# Redesigning a nanobody against a phosphopantetheine-binding protein

Target, a phosphopantetheine-binding protein from Paenibacillus: MVTDPRLPSLRQAVAELLGRSDLSQTLDENESLQSLGLDSVKLINLVIMIEKQYAVMFDDSELLNENFDTLNKIMAKIDEKAGARA

Starting nanobody, numbered sequentially: QVQLVESGGGLVQAGGSLRLSCAASGRTSSTKYMGWFRQAPGKERESVAAIRLSSGLAHYADSVKGRFTISRDNSKNTVYLQMNSLKPEDTAVYYCAALLPNEYDPTRVEYYWGQGTQVTVSS

Predicted starting complex, target first:
Amino acid sequence: MVTDPRLPSLRQAVAELLGRSDLSQTLDENESLQSLGLDSVKLINLVIMIEKQYAVMFDDSELLNENFDTLNKIMAKIDEKAGARA
Amino acid sequence: QVQLVESGGGLVQAGGSLRLSCAASGRTSSTKYMGWFRQAPGKERESVAAIRLSSGLAHYADSVKGRFTISRDNSKNTVYLQMNSLKPEDTAVYYCAALLPNEYDPTRVEYYWGQGTQVTVSS
């Protein structure tokens, strides 16, 4: 089985932000993060980390909860920005 | 590295307004977000609002939406929190924070905190 190598780090980050250590191993990549408690301010923490770890920068228009609501969406946004900067 | 000084706290009647200021100094060029947090006695510190310094894009906790406004003046390295329609439950020490990525663990965010300013809302 091949999984995206970014998933462990992203799961850990989300688990820590939500105070749910169980999610570091179990968070489904299509689970809604808003329904798990990711609010607008916690989104900022996630954005700061993603921009640092993956060397990308998001525009203001992209900083919407809906764009970061699942791990799959987050990975897609990272790919979009990494491709645009290549 | 970043020093933060809050001001503008005080005692105010319910329904009143206060404006908090947070002046940043030191190595401010790497700071991309600043925010306001609060801590009431016996409670955990909670997020109130945050602002992206480059654009002024603001984010709010649900409990303060429509009543509080965060803004910034980059020429003064200062962030403001305009608090309107204040309620007794807004009583807390308000802290300014600068949010930066943790240098050693990219999955963590590092906070630089001010000393806090007391806001007391009487009924």

All structures and outcomes here come from computed models of the complex, not from measurements.

## The loops around the target's helical face

Q: Binder H59 hydrogen-bonds to target S40 and touches I44, while binder L99 rests on target I48. What is H59Y+L99W predicted to do to the interaction?

A: It loosens it. The mutant has no reliable pose; two larger rings may crowd this face.

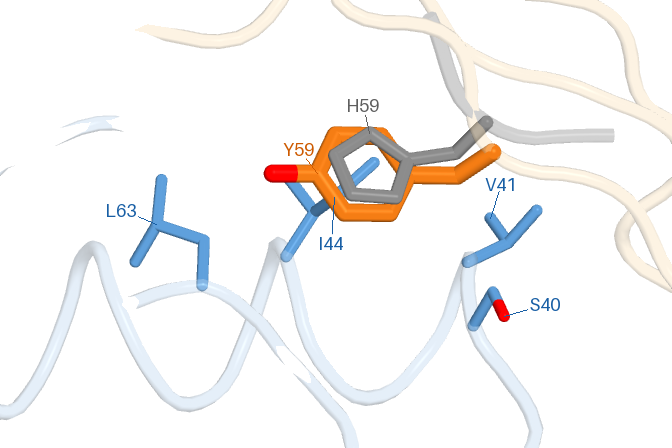
H59Y near target S40, V41, I44 and L63, with the old side chain gray, the new one orange and target residues blue. Each close-up shows one of several predicted models, with close polar atoms joined by dashes; the text goes by what most predictions agree on, which may be fewer bonds.

Q: Binder T31 has no steady contact, P106 touches target Q53, and Y111 hydrogen-bonds to target N45. Is T31I+P106E+Y111L predicted to retain, exceed or fall short of the running best's binding?

A: It falls far short, with no dependable placement. Losing proline's rigidity or tyrosine's hydrogen bond could be responsible.

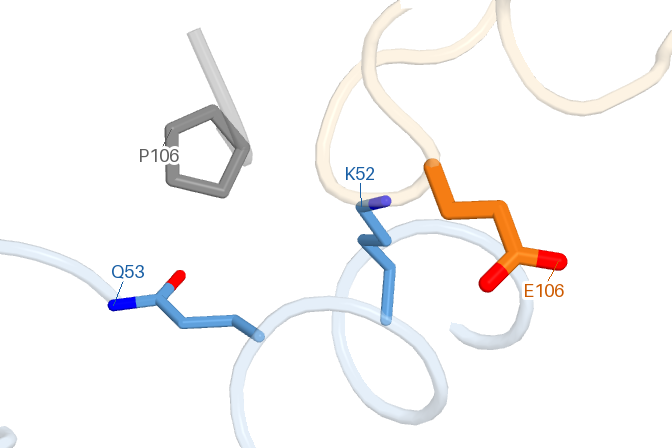
P106E overlaid on the earlier pose, near target K52 and Q53.

Q: Binder K32 grazes target E51 and M57, and Y33 lies against target I44 and I48. Does K32Y+Y33I improve predicted binding?

A: No, it makes binding much worse, and docking becomes uncertain. The mutant gives up a positive charge near target E51 and a ring over the isoleucines, and either may matter.

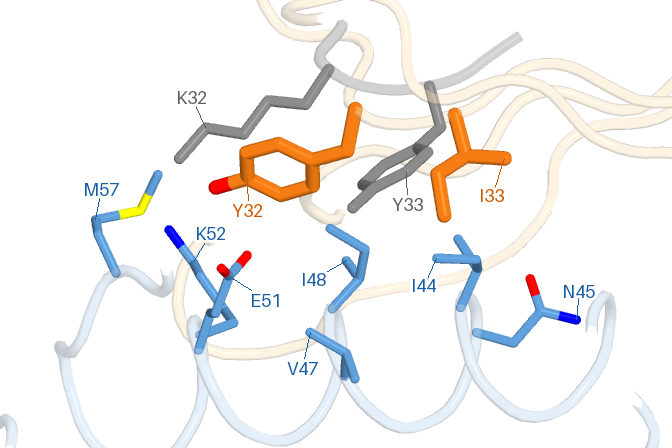
K32Y and Y33I near target I44, I48, E51 and M57.

Q: Binder Y33 covers target I44 and I48. Binder R52 forms salt bridges with target E51 and D60, bonds to the F58 backbone and touches L63, while binder R108 pairs with target E16. How would Y33F+R52M+R108Y change the modelled interaction?

A: It would weaken it. No convincing pose emerges, perhaps because several polar contacts disappear together.

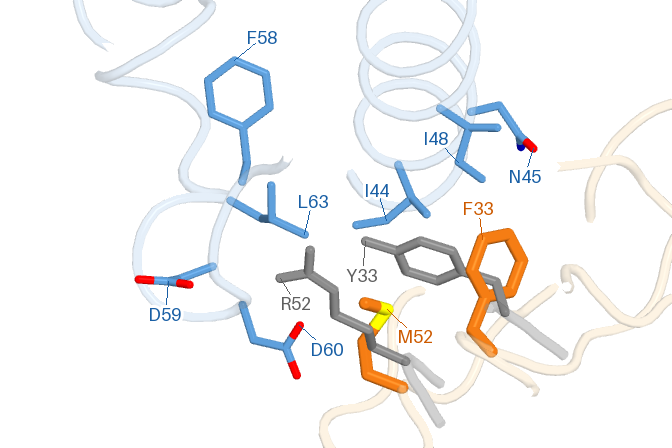
R52M and Y33F near target I44, I48, F58, D60 and L63.

Q: Binder S55 hydrogen-bonds to target D60, and L99 meets target I48. What is S55T+L99F predicted to do to the interaction?

A: It loosens it, leaving the pose unsettled. Both replacements add bulk, which this arrangement may not accommodate.

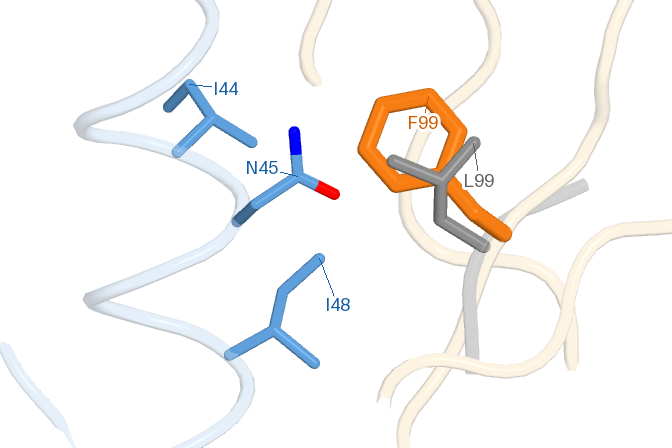
L99F near target I44, N45 and I48.

## The patch around target E51 and D60

Q: Binder L57 leans on target D60 and L63, and Y111 bonds to target N45. Is L57D+Y111H expected to retain, exceed or fall short of the running best's binding?

A: It falls short and cannot be placed reliably. An aspartate beside target D60 would plausibly be repelled, though Y111H may contribute.

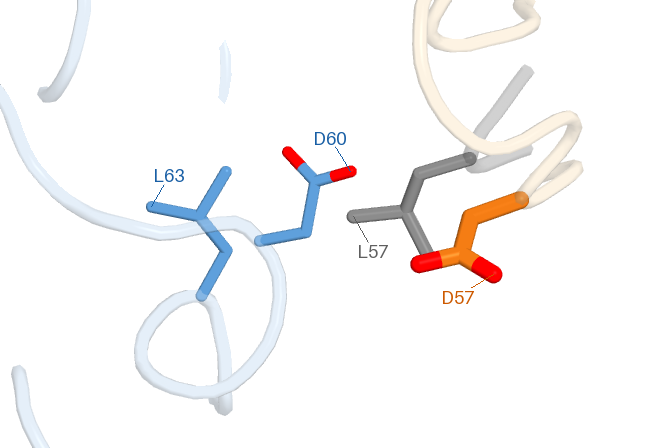
L57D near target D60 and L63.

Q: Binder R52 reaches target E51, F58, D60 and L63, and L99 touches target I48. Does R52P+L99W improve predicted binding?

A: Yes, and this mutant becomes the running best. The pose shifts, with P52 against target D60 and W99 against I48. Binder K32 now forms a salt bridge with target E51, bonds to the F58 backbone and touches M57, apparently taking over part of the arginine's role. Binder L57 leaves target D60 and L63, and P101 leaves I48. Since L99W fared worse alongside H59Y, its effect seems to depend on its partners.

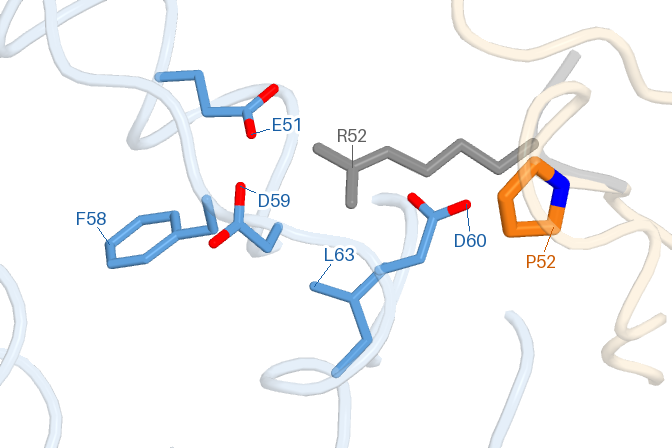
R52P near target E51, F58, D60 and L63.

Q: Binder P52 now touches target D60, W99 touches I48, and V109 meets E51, K52 and M57; binder E110 has no steady contact. How would P52R+W99L+V109I+E110K change the modelled interaction?

A: It would weaken it greatly, with no trustworthy pose. The mutant undoes both recent replacements, and K110 may add repulsion near target K52.

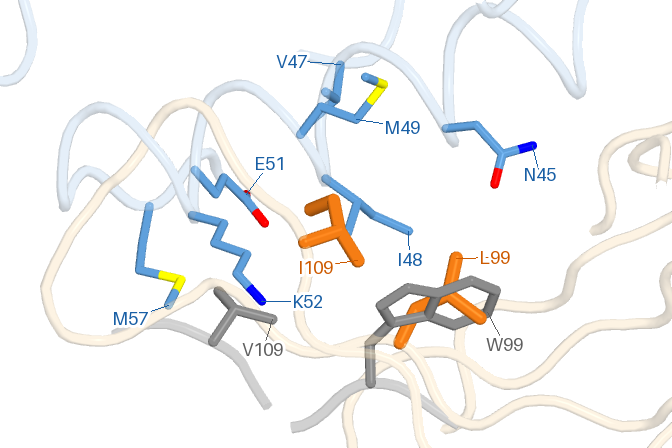
V109I and W99L overlaid on the earlier pose, near target I48, E51, K52 and M57.

## The surface around target S40, V41 and I44

Q: Binder A50 touches target I44, and S54 hydrogen-bonds to target D60. Binder Y111 lies on target I48 and K52 and bonds to the I48 backbone. What is A50I+S54Y+Y111W predicted to do to the interaction?

A: It tightens it, and all three replacements are kept. I50 spans target V41 and I44, Y54 only brushes D60, and W111 stays on I48. Binder W99 gains target K52, while H59 loses V41 and V109 loses E51 and K52. Better nonpolar packing may outweigh the lost hydrogen bonds, but no single replacement can be credited.

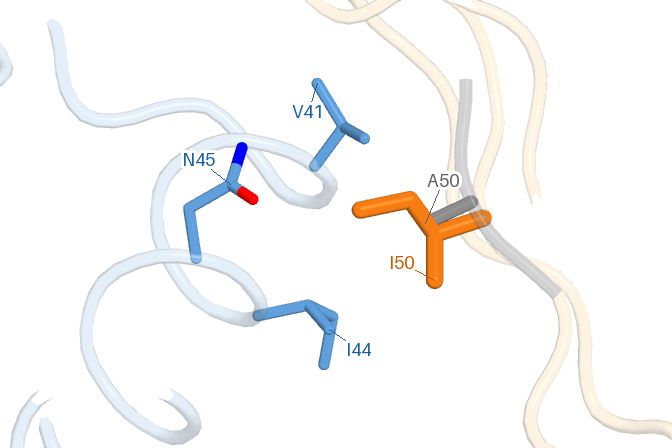
A50I near target V41, I44 and N45.

Q: Binder I50 covers target V41 and I44, and H59 bonds to target S40 and touches I44. Is I50A+H59Y predicted to retain, exceed or fall short of the running best's binding?

A: It falls far short. A50 keeps only target I44, while Y59 touches S40, V41 and I44 without the histidine's hydrogen bond. Binder Y33 gains target L63, and the binder's Y60 backbone bonds to S40, but these apparently do not make up for the losses.

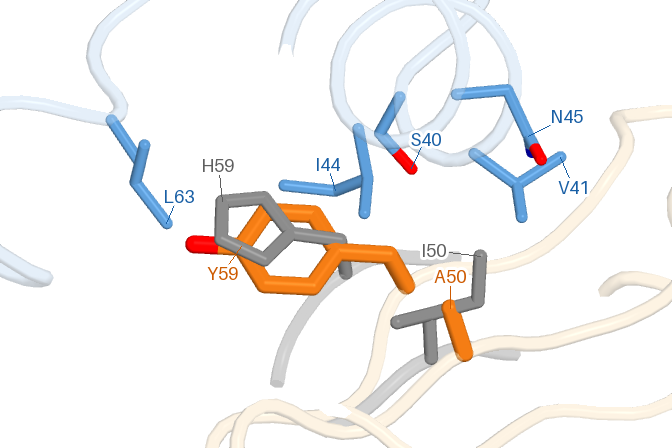
H59Y and I50A near target S40, V41, I44 and L63.

Q: Binder K32 holds target E51, M57 and F58, and Y33 covers I44 and I48 while bonding to E51. Binder Y54 brushes target D60, and H59 meets S40 and I44. Does K32D+Y33F+Y54S+H59M improve predicted binding?

A: No, it makes binding much worse, and no clear pose remains. A likely cause lies at target E51, which loses the tyrosine hydroxyl and faces an acid in place of lysine.

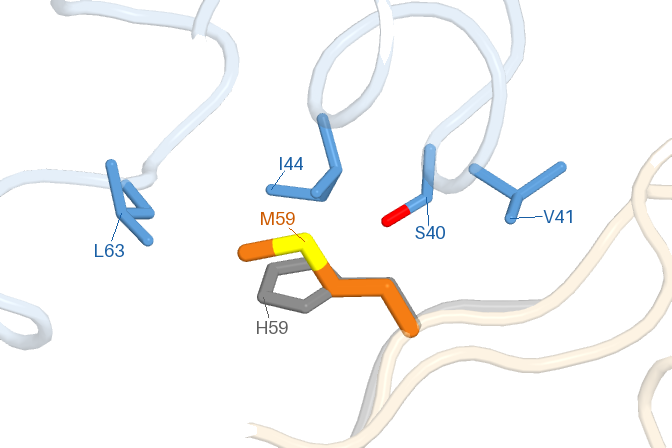
H59M overlaid on the earlier pose, near target S40, V41, I44 and L63.

Q: Binder I50 touches target V41 and I44, H59 meets S40 and I44, and N102 has no steady contact. How would I50A+H59Y+N102G change the modelled interaction?

A: It would weaken it. A50 again loses target V41. Y59 touches target S40, V41 and I44 and bonds to the L63 backbone, while binder Y60, P101 and V109 gain target S40, M57 and K52, respectively. The setback is smaller than with I50A+H59Y alone. G102 still makes no steady contact, so it may act through loop flexibility.

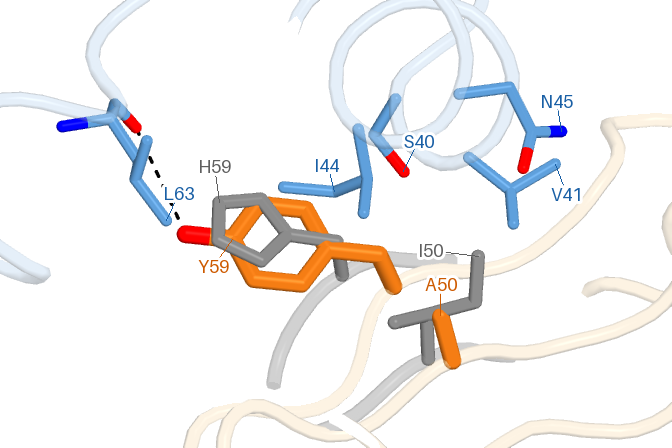
H59Y and I50A near target S40, V41, I44, N45 and L63.

Q: Binder Y33 contacts target I44, I48 and E51, P52 touches D60, S55 bonds to D60 through side chain and backbone, and H59 meets S40 and I44. What is Y33S+P52I+S55P+H59F predicted to do to the interaction?

A: It loosens it greatly, leaving no credible pose. Serine probably cannot cover the isoleucines, and proline cannot donate hydrogen bonds to target D60.

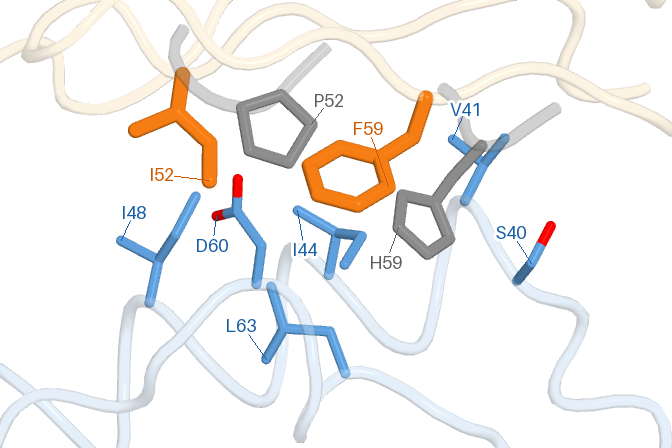
H59F and P52I near target S40, V41, I44, D60 and L63.

Q: Binder H59 bonds to target S40 and touches I44, and V109 grazes target K52. Is H59Y+V109G expected to retain, exceed or fall short of the running best's binding?

A: It falls short. Y59 stays against target S40 and I44 but hydrogen-bonds to the L63 backbone instead. The binder's Y60 backbone bonds to target S40, and G109 still grazes K52. These contacts do not explain the decline, although every mutant with Y59 has fared worse.

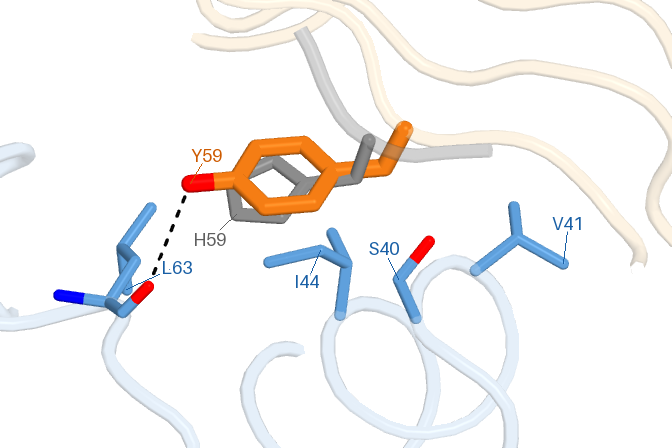
H59Y near target S40, V41, I44 and L63.

## CDR1 and CDR2 along the acidic edge

Q: Binder K32 pairs with target E51, touches M57 and bonds to the F58 backbone, while I50 covers V41 and I44. Does K32I+I50M improve predicted binding?

A: No, it makes binding much worse, with no reliable placement. Isoleucine cannot make lysine's polar contacts, and flexible methionine may also fit less snugly.

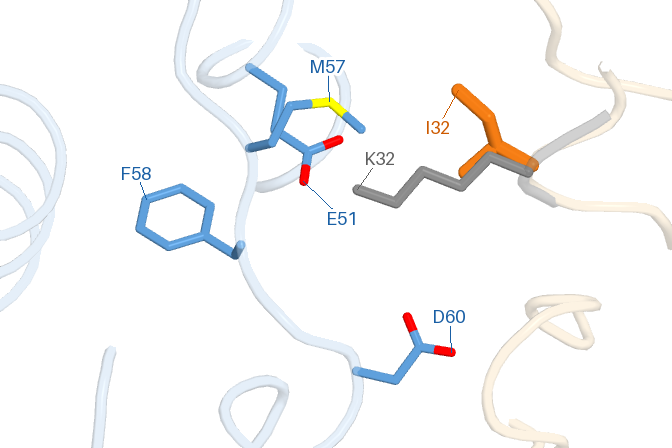
K32I overlaid on the earlier pose, near target E51, M57, F58 and D60.

Q: Binder K32 engages target E51, M57 and F58, and S55 hydrogen-bonds to target D60. How would K32I+S55H change the modelled interaction?

A: It would weaken it greatly, again without a dependable pose. Two large setbacks sharing K32I point toward the lysine, though histidine could also crowd target D60.

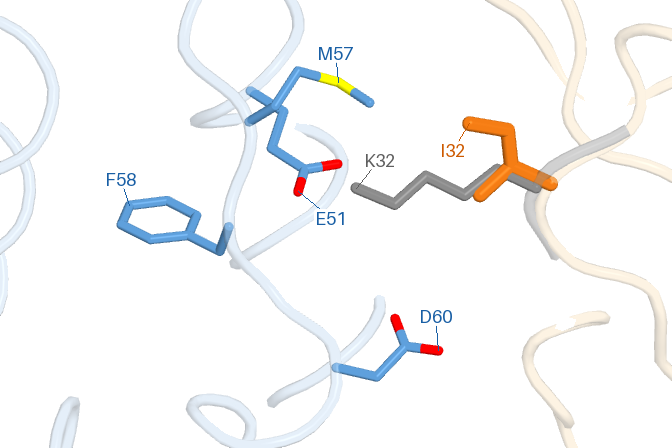
K32I in the S55H-containing mutant, overlaid on the earlier pose near target E51, M57, F58 and D60.

Q: Binder P52 touches target D60, Y54 brushes it and S55 hydrogen-bonds to it, while H59 bonds to target S40 and touches I44. What is P52L+Y54G+S55G+H59F predicted to do to the interaction?

A: It tightens it, and all four replacements are kept. L52 reaches target I44, D60 and L63, and F59 spreads across S40, V41, I44 and L63. The binder's Y60 backbone bonds to target S40. G54 has no steady contact and G55 only skims target D60. The glycines may let the loop settle so that nonpolar packing more than replaces the lost hydrogen bonds, but their separate effects are unknown.

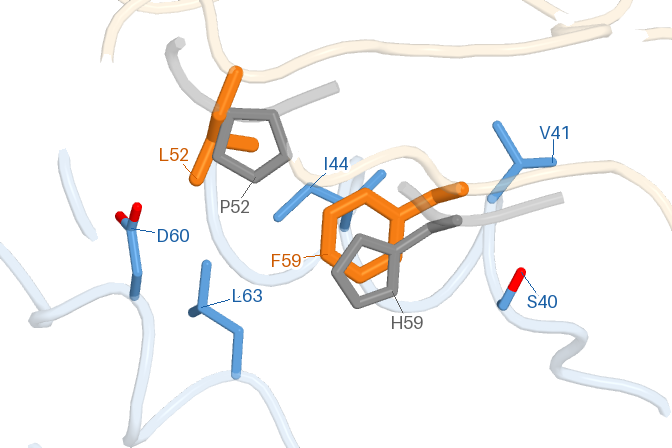
H59F and P52L near target S40, V41, I44, D60 and L63.

## What this target wants

The best design overall carries A50I+R52L+S54G+S55G+H59F+L99W+Y111W. It is predicted to bind far better than the start, with a confidently modelled interface.

Its sequence: QVQLVESGGGLVQAGGSLRLSCAASGRTSSTKYMGWFRQAPGKERESVAIILLGGGLAFYADSVKGRFTISRDNSKNTVYLQMNSLKPEDTAVYYCAAWLPNEYDPTRVEWYWGQGTQVTVSS

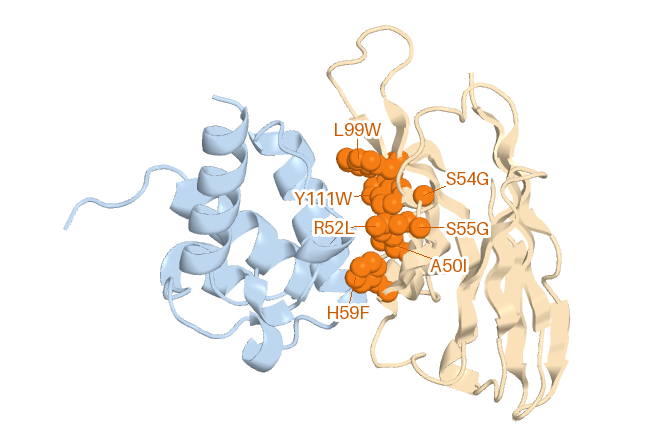
The whole final complex, with the target pale blue, the binder pale orange and side chains that differ from the start as orange spheres.

The predictions favor nonpolar side chains over target V41, I44 and L63, supplied by binder I50, L52 and F59, with glycines at 54 and 55. They also favor aromatic cover for target I48 from binder Y33, W99 and W111. At target E51, they favor a positive charge at binder 32 and a hydroxyl-bearing ring at 33.

Avoid replacing binder K32 or Y33, shrinking I50 to alanine, putting tyrosine at 59, or placing acids beside target E51 and D60. Each accompanied weaker predicted binding, though always in combination with other replacements.